# Side-chain changes in a nanobody designed against the KH-like domain of Der

## The starting design

The starting design is a 120-residue nanobody modelled against a helical face of the KH-like domain of the GTPase Der from Acinetobacter baumannii. All structures here are generated by a model, and all effects on binding are predicted from them, not measured.

Starting nanobody: EVQLVESGGGVVQPGRSLRLSCAASGFEFHLYRMHWVRQAPGKGLEWIGNIYIAGITKYNPSLKSLVTISRDDSTNTLYLQMNSLRAEDTAIYYCARGSGGGRRGLLDYWGKGTLVTVSS

Target domain: LKVSPAKLTQILNDATDQHQPPTVQGRRIKMRYAHMGGQNPPTIVIHGNKVDKTPADYRRYLENVFRKVYKLEGTPVKIEFKTSE

Backbone model:
Amino acid sequence: LKVSPAKLTQILNDATDQHQPPTVQGRRIKMRYAHMGGQNPPTIVIHGNKVDKTPADYRRYLENVFRKVYKLEGTPVKIEFKTSE
Amino acid sequence: EVQLVESGGGVVQPGRSLRLSCAASGFEFHLYRMHWVRQAPGKGLEWIGNIYIAGITKYNPSLKSLVTISRDDSTNTLYLQMNSLRAEDTAIYYCARGSGGGRRGLLDYWGKGTLVTVSS
């Protein structure tokens, strides 16, 4: 699976608009953009503010969105978060 | 070029149901949030609802019980099912492509619309 950052970010923006990331200790997690990080397994790297604080249930939500859009049923999709300053 | 073509409009009796279609081409349909909007004679645009990339729908609260939006990404087609139609549902119905975030989002491409007339 090889997907451009623009397409991944488009899917990310749609997903976060549908279901906003949670507030953690009074601060909203902000997911800014995404890109591929690896192929085996497909790995999506998400950059943003406080993204390292993302709860497990929200991570699973995002995994399910990307799995459904790219029809990866039965294939693990790995999400890595990288926090920006 | 992006094209959106609505079909399925026509004259329908009150109380009946109608399904509208929107055939999409010229873009990767499955990567876009899609919307339905209508305009009754002499009135402004009224948002009906949207369907997100992953398939969850959101509706105008005043129309929620009347409408169902669905998509078929294998045929690049957006659908609007309308039930229990009333004369006030007479309008031109448009499909539109969402281009950005936020609740309203930007609707960057629109179809020409299909007319639905609810009349006895």
């Amino acid at each position: 699976l090889k997907v451009s950052p623009a397409k991944l970010t488009q899917i990310l923006n749609d997903a976060t608009d549908q279901h906003q990331p949670p507030t953690v200790q009074g601060r909203r997690i902000k997911m800014r953009y995404a890109h591929m990080g690896g192929q085996n397994p497909p790995t999506i790297v998400i950059h943003g503010n406080k993204v390292d604080k993302t709860p497990a249930d929200y991570r699973r939500y995002l995994e399910n969105v990307f799995r459904k859009v790219y029809k990866l049923e039965g294939t693990p999709v790995k999400i890595e978060f990288k926090t920006s300053e | 070029e992006v094209q959106l073509v609505e079909s399925g409009g026509g004259v329908v009796q009150p109380g009946r149901s109608l399904r509208l279609s929107c055939a999409a081409s010229g873009f990767e349909f499955h990567l876009y949030r899609m919307h339905w909007v209508r305009q009754a004679p002499g009135k402004g645009l009224e948002w009906i609802g949207n369907i997100y990339i992953a398939g969850i729908t959101k509706y105008n609260p005043s129309l929620k019980s009347l409408v169902t939006i669905s998509r078929d990404d294998s045929t690049n087609t957006l659908y609007l099912q309308m039930n229990s139609l009333r004369a006030e549902d007479t309008a031109i119905y448009y499909c539109a492509r969402g281009s950005g975030g936020g609740r309203r989002g930007l609707l960057d491409y629109w179809g020409k619309g299909t007319l639905v007339t609810v009349s006895s």

Numbering is sequential along each chain and follows no antibody scheme. In the binder's first loop, CDR1, E28 forms a salt bridge with target K7, and R33 pairs with target D14 and D17. Between them, L31 rests against target K7 and I11 and makes a backbone hydrogen bond to Q10.

In CDR2, Y52 lies against target D14 and Q18, while I53 contacts target D14 and V69 and hydrogen-bonds to D14 through its backbone. Binder A54 meets target V65, with a backbone hydrogen bond to K68, and binder I56 leans on target Q18. CDR3 makes only glancing contact. This design is the first running best.

## Round 1: A54→I

The CDR2 change A54→I ranks about level with the starting design and is not kept. Isoleucine preserves alanine's contacts with target V65 and K68. Elsewhere, CDR3 gains hydrogen bonds while binder L31 and I53 lose some packing, with no evident net benefit.

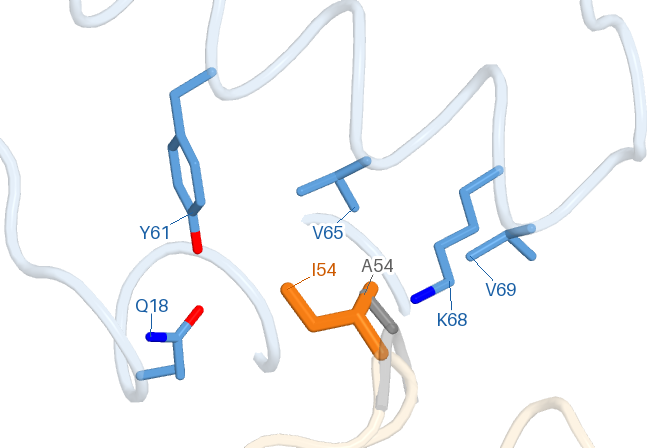
A54→I near target V65, K68 and V69, with the old side chain gray, the new one orange and target residues blue. These views use one predicted model apiece and draw its polar contacts as dashes; the description keeps to bonds found in a majority of the models.

## Round 2: R33→H and R103→H

Together, R33→H in CDR1 and R103→H in CDR3 give a far poorer predicted binder, which cannot be placed reliably. R103 has no stable contact to lose, whereas R33 bridges target D14 and D17. A shorter, mostly neutral histidine probably serves those acids poorly, although neither change is isolated.

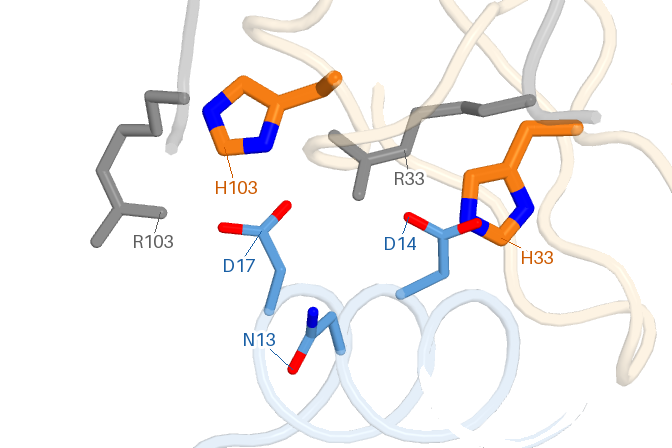
R33→H and R103→H with target N13, D14 and D17.

## Round 3: Y52→Q

On its own, Y52→Q ranks far worse. The tyrosine lies against target D14 and Q18, and with glutamine no dependable binding geometry emerges. A flexible amide apparently cannot replace the ring's broad, rigid surface.

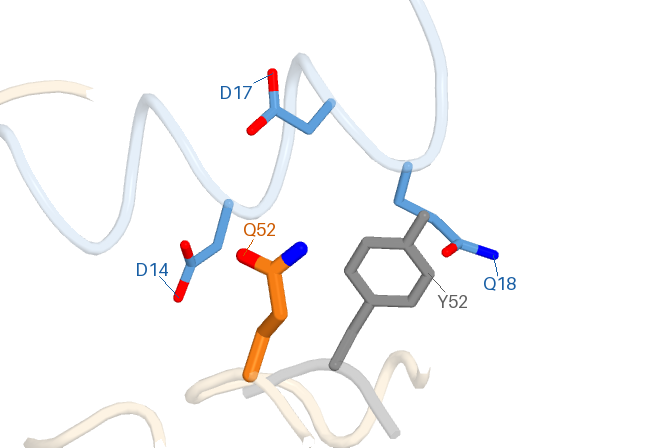
Y52→Q beside target D14, D17 and Q18.

## Round 4: R33→Q and I53→V

The pair R33→Q and I53→V is expected to reduce affinity greatly, and the binder's position becomes uncertain. Glutamine removes the charge facing target D14 and D17, while valine shortens the side chain against D14 and V69. Either loss could contribute.

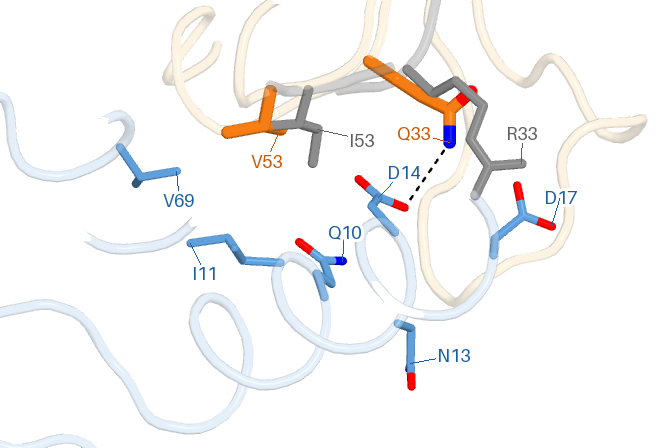
R33→Q and I53→V among target I11, D14, D17 and V69.

## Round 5: H30→V and Y52→S

With H30→V in CDR1 and Y52→S, the design comes out behind in the prediction. Valine loses histidine's faint contact with target V69, and serine keeps tyrosine's contact with target Q18 but not D14. New hydrogen bonds from binder R33 and N50 seem insufficient to offset these losses and others at target I11 and K68.

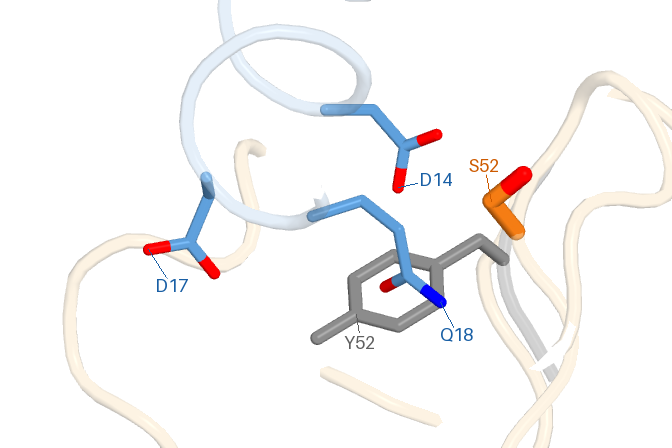
Y52→S with target D14, D17 and Q18.

## Round 6: Y32→T and R103→H

Combining Y32→T in CDR1 with R103→H is computed to be unfavorable and leaves the binding mode unresolved. Beforehand, binder Y32 only grazes target Q10 and R103 has no lasting partner, so direct contacts do not explain the result.

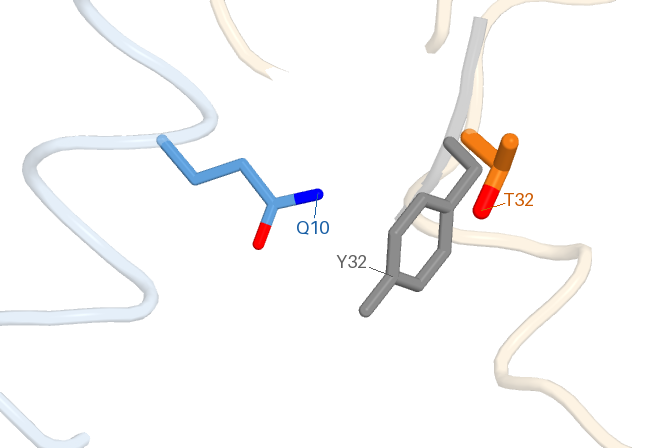
Y32→T next to target Q10.

## Round 7: Y52→N and G102→Y

Y52→N, together with G102→Y in CDR3, probably ranks worse. Asparagine keeps target Q18 but trades D14 for a hydrogen bond to Y61. Where glycine brushes target D17, the new tyrosine meets Q10 and bonds to the backbone of A6. The binder shifts, its E28 leaving target K7 for K71, so new contacts come at the expense of old ones.

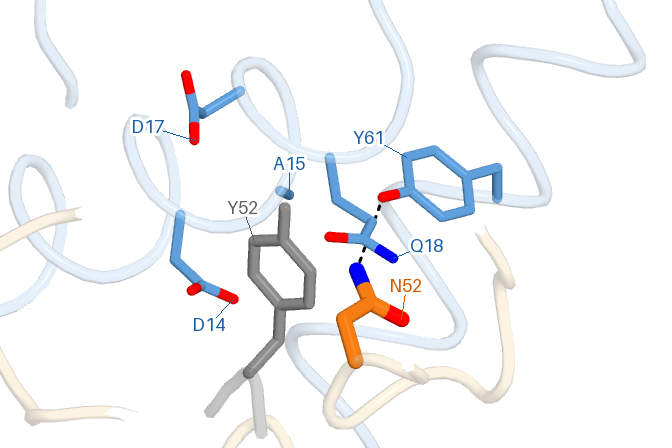
Y52→N near target D14, Q18 and Y61.

## Round 8: R33→H and I56→M

The design carrying R33→H and I56→M is a much poorer predicted binder. Its placement is too uncertain to show whether methionine retains isoleucine's contact with target Q18. As in round 2, removing the arginine opposite target D14 and D17 is a plausible but unproven cause.

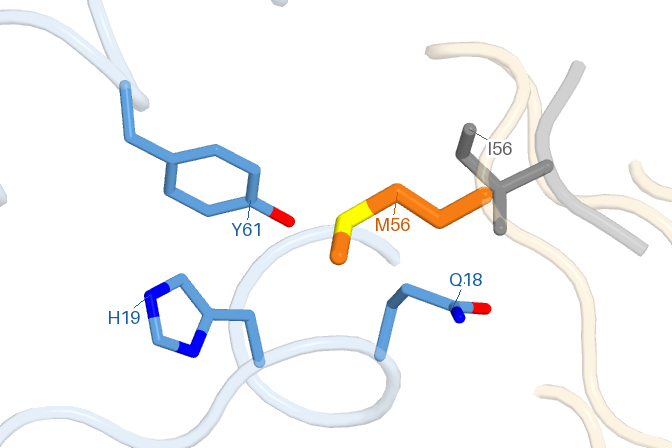
I56→M beside target Q18, H19 and Y61.

## Round 9: R33→N and Y52→N

R33→N with Y52→N ranks worse. Binder N33 merely skims target D14 and Q18 in place of the salt bridges, and N52 again exchanges target D14 for Y61. The binder moves, with CDR1 losing contacts at target K7 and Q10 and gaining others at V69 and K71. The short amides may lack the reach to hold the original arrangement.

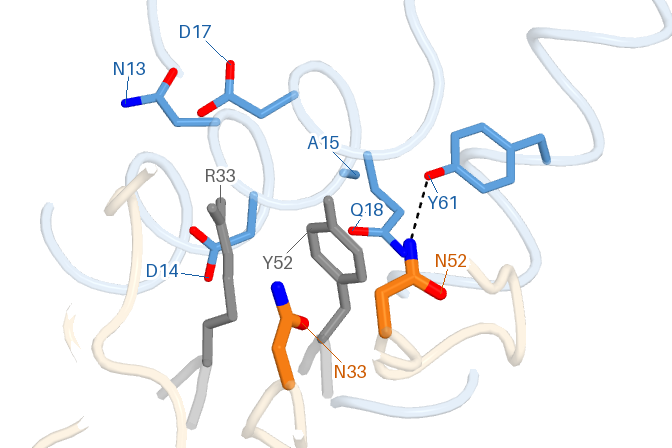
R33→N and Y52→N with target D14, D17, Q18 and Y61.

## Round 10: I53→H and I56→N

The CDR2 changes I53→H and I56→N are computed to be strongly unfavorable, and no convincing complex results. Both put polar groups where isoleucines meet the target, the first at D14 and V69 and the second at Q18. This round cannot separate their effects.

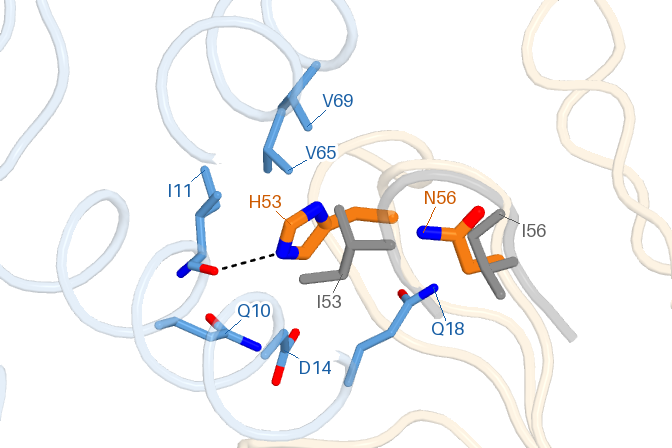
I53→H and I56→N among target I11, D14, Q18 and V69.

## Round 11: H30→F and R104→Q

H30→F, paired with R104→Q in CDR3, yields a better predicted binder, and both changes enter the running best. Histidine scarcely reaches target V69, but phenylalanine settles against both V69 and Y70, a natural setting for a nonpolar ring. Neither residue at binder position 104 holds a steady contact here. The ring is therefore the likelier contributor, though it is not tested alone.

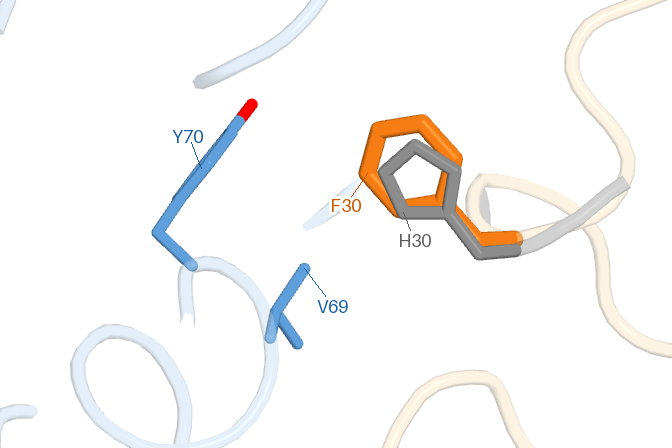
H30→F beside target V69 and Y70.

## Round 12: I53→Q and A54→Q

I53→Q and A54→Q come out far behind the new running best in the prediction, with no trustworthy placement. The original side chains contact target V69 and V65, respectively, and those valines offer no side-chain hydrogen bonds to a buried amide. Since position 54 accepts isoleucine, added bulk there is unlikely to be the whole explanation.

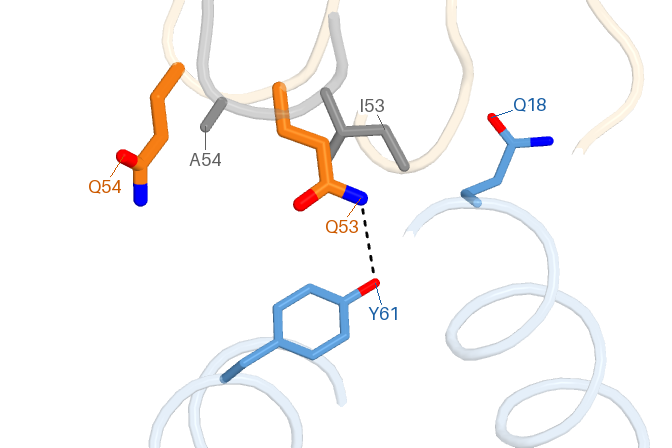
I53→Q and A54→Q with target Q18 and Y61, the old binder laid onto the new pose.

## Round 13: I53→V and I56→Y

The combination of I53→V and I56→Y is expected to reduce affinity. Valine retains the contacts with target D14 and V69, tyrosine still meets target Q18, and some packing is added elsewhere. The contacts do not account for the decline.

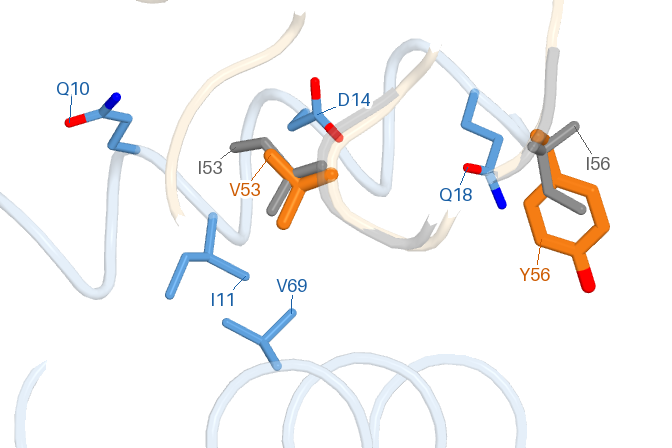
I53→V and I56→Y near target D14, Q18 and V69.

## Round 14: I53→H and G101→Q

I53→H, joined by G101→Q in CDR3, ranks far worse, and the interface cannot be defined with confidence. Histidine may again be a poor match for target V69. Replacing the glycine, which lightly touches target N13 and D17, could also restrict the loop.

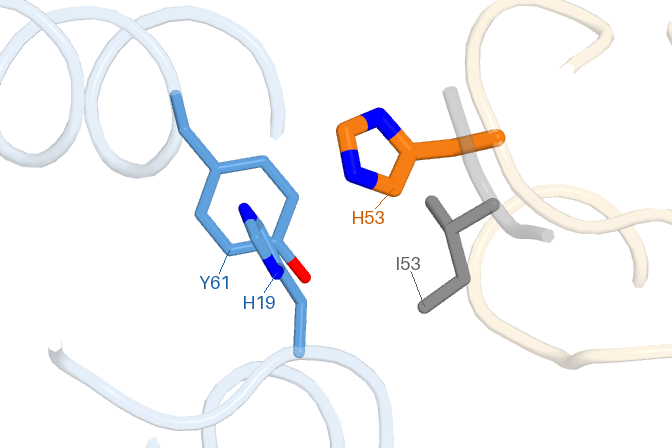
I53→H with target H19 and Y61, the old binder superimposed on the new pose.

## Round 15: R33→D and G101→Y

R33→D and G101→Y are computed to be highly unfavorable, leaving no reliable model of the complex. Aspartate would probably repel target D14 and D17, the acids that arginine pairs with. A bulky ring in place of glycine near target N13 may add to the difficulty.

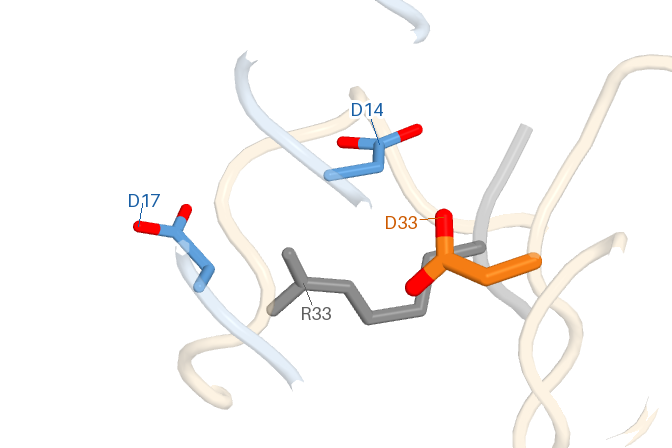
R33→D with target D14 and D17.

## Round 16: R33→Q and Y52→F

R33→Q with Y52→F ranks about the same as the running best and is not carried forward. Glutamine replaces the salt bridges with hydrogen bonds to target D17, Q18 and the backbone of D14. Phenylalanine keeps target D14 and Q18 and adds A15 and V65, while the binder shifts and loses its salt bridge to target K7. A charge at position 33 thus appears dispensable in this pairing.

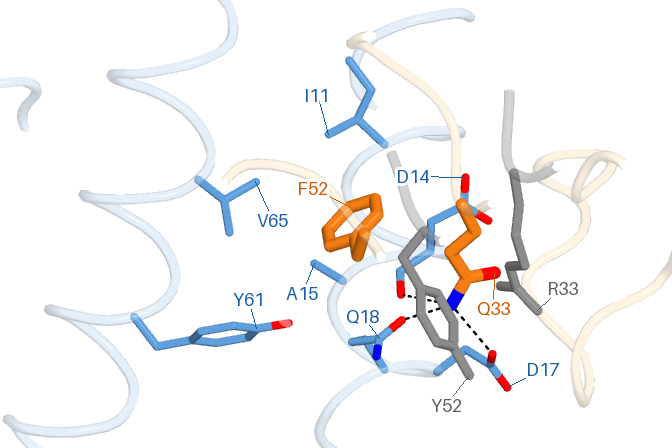
R33→Q and Y52→F among target D14, A15, D17, Q18 and V65.

## Round 17: I56→N and S99→P

I56→N, with S99→P in CDR3, comes out ahead in the prediction, and both are retained. Asparagine rests on target Q18 as isoleucine does, and neither serine nor proline steadily engages the target, so the contacts leave the gain unexplained. Proline might stiffen CDR3 in a useful shape. The result also points toward I53→H as the main liability in round 10.

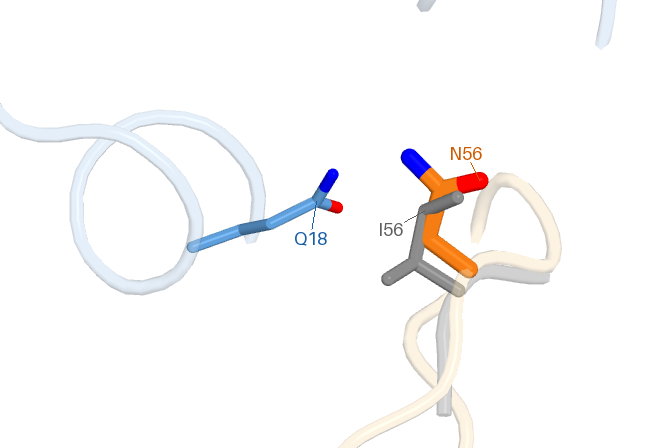
I56→N next to target Q18.

## Round 18: G100→A

The single CDR3 change G100→A is expected to enhance affinity and joins the running best. Alanine, like glycine, only grazes target Q10, but other residues gain contacts. Binder I53 now meets target Q10, G102 forms a backbone-to-backbone hydrogen bond with target D14, and R103 lies against target N13. The added methyl group plausibly acts indirectly, by limiting the loop's conformations.

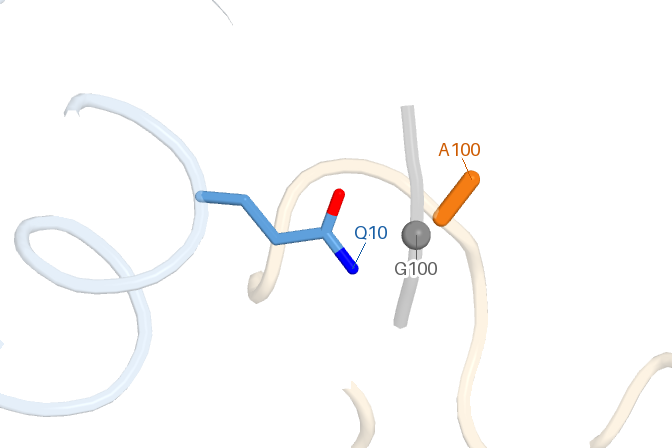
G100→A beside target Q10.

## Round 19: G101→T and Q104→K

The CDR3 changes G101→T and Q104→K make a poorer predicted binder and are discarded. In the running best, the G101 backbone bonds to target N13 and Q104 rests on target D17. Threonine loses that bond, and lysine hardly reaches D17 despite its complementary charge. Binder G102 also loses its bond to target D14, and new hydrogen bonds from R103 apparently do not compensate.

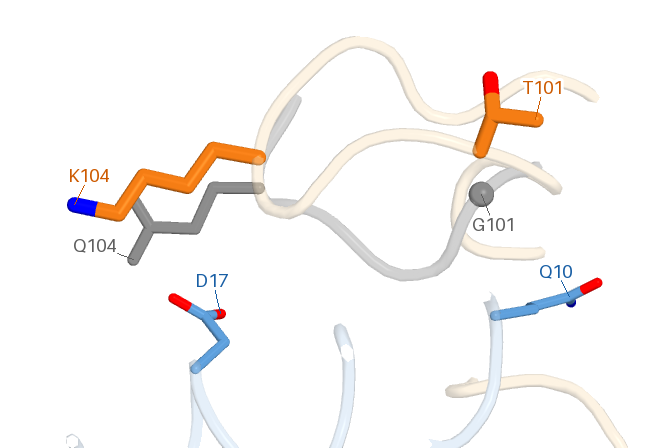
G101→T and Q104→K with target Q10 and D17.

## The final design: H30→F, I56→N, S99→P, G100→A and R104→Q

The overall best is the design from round 18. It ranks far better than the start, and its interface is predicted with confidence.

Final nanobody: EVQLVESGGGVVQPGRSLRLSCAASGFEFFLYRMHWVRQAPGKGLEWIGNIYIAGNTKYNPSLKSLVTISRDDSTNTLYLQMNSLRAEDTAIYYCARGPAGGRQGLLDYWGKGTLVTVSS

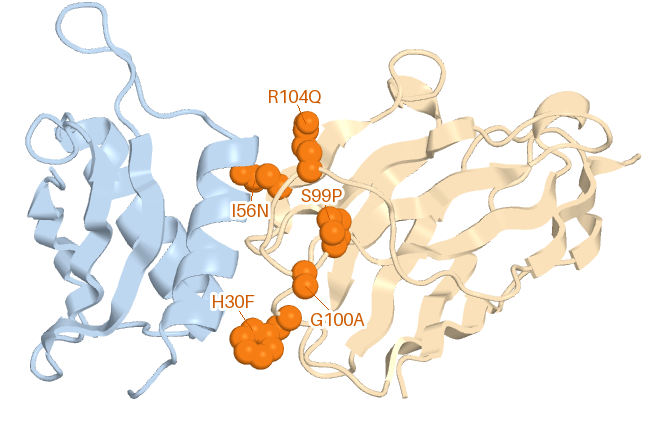
The whole final complex, with the target pale blue, the binder pale orange and side chains that differ from the start as orange spheres.

## What this target wants from a binder

The predictions favor an interface carried by binder positions 33, 52 and 53, gathered around target D14, D17 and Q18. Position 52 prefers an aromatic ring, and position 53 does best with isoleucine, which also reaches target I11 and V69. Position 33 favors arginine, although glutamine holds level when accompanied by F52. On the flanks, the best design keeps E28 and L31 at target K7 and places a nonpolar ring at position 30 against target V69 and Y70. Position 54 accepts alanine or isoleucine against target V65, while position 56 need not be hydrophobic.

In CDR3, the predictions favor proline and alanine at positions 99 and 100, followed by glycines whose backbones bond to target N13 and D14, and glutamine at 104 against target D17. Of the retained changes, only G100→A is tested alone.

The predictions disfavor polar, nonaromatic residues at position 52, histidine, glutamine or valine at 53, histidine, asparagine or aspartate at 33, and the side chains tried at 101. Except for Y52→Q, these cautions rest on paired changes, so the responsibility of any single residue remains an inference.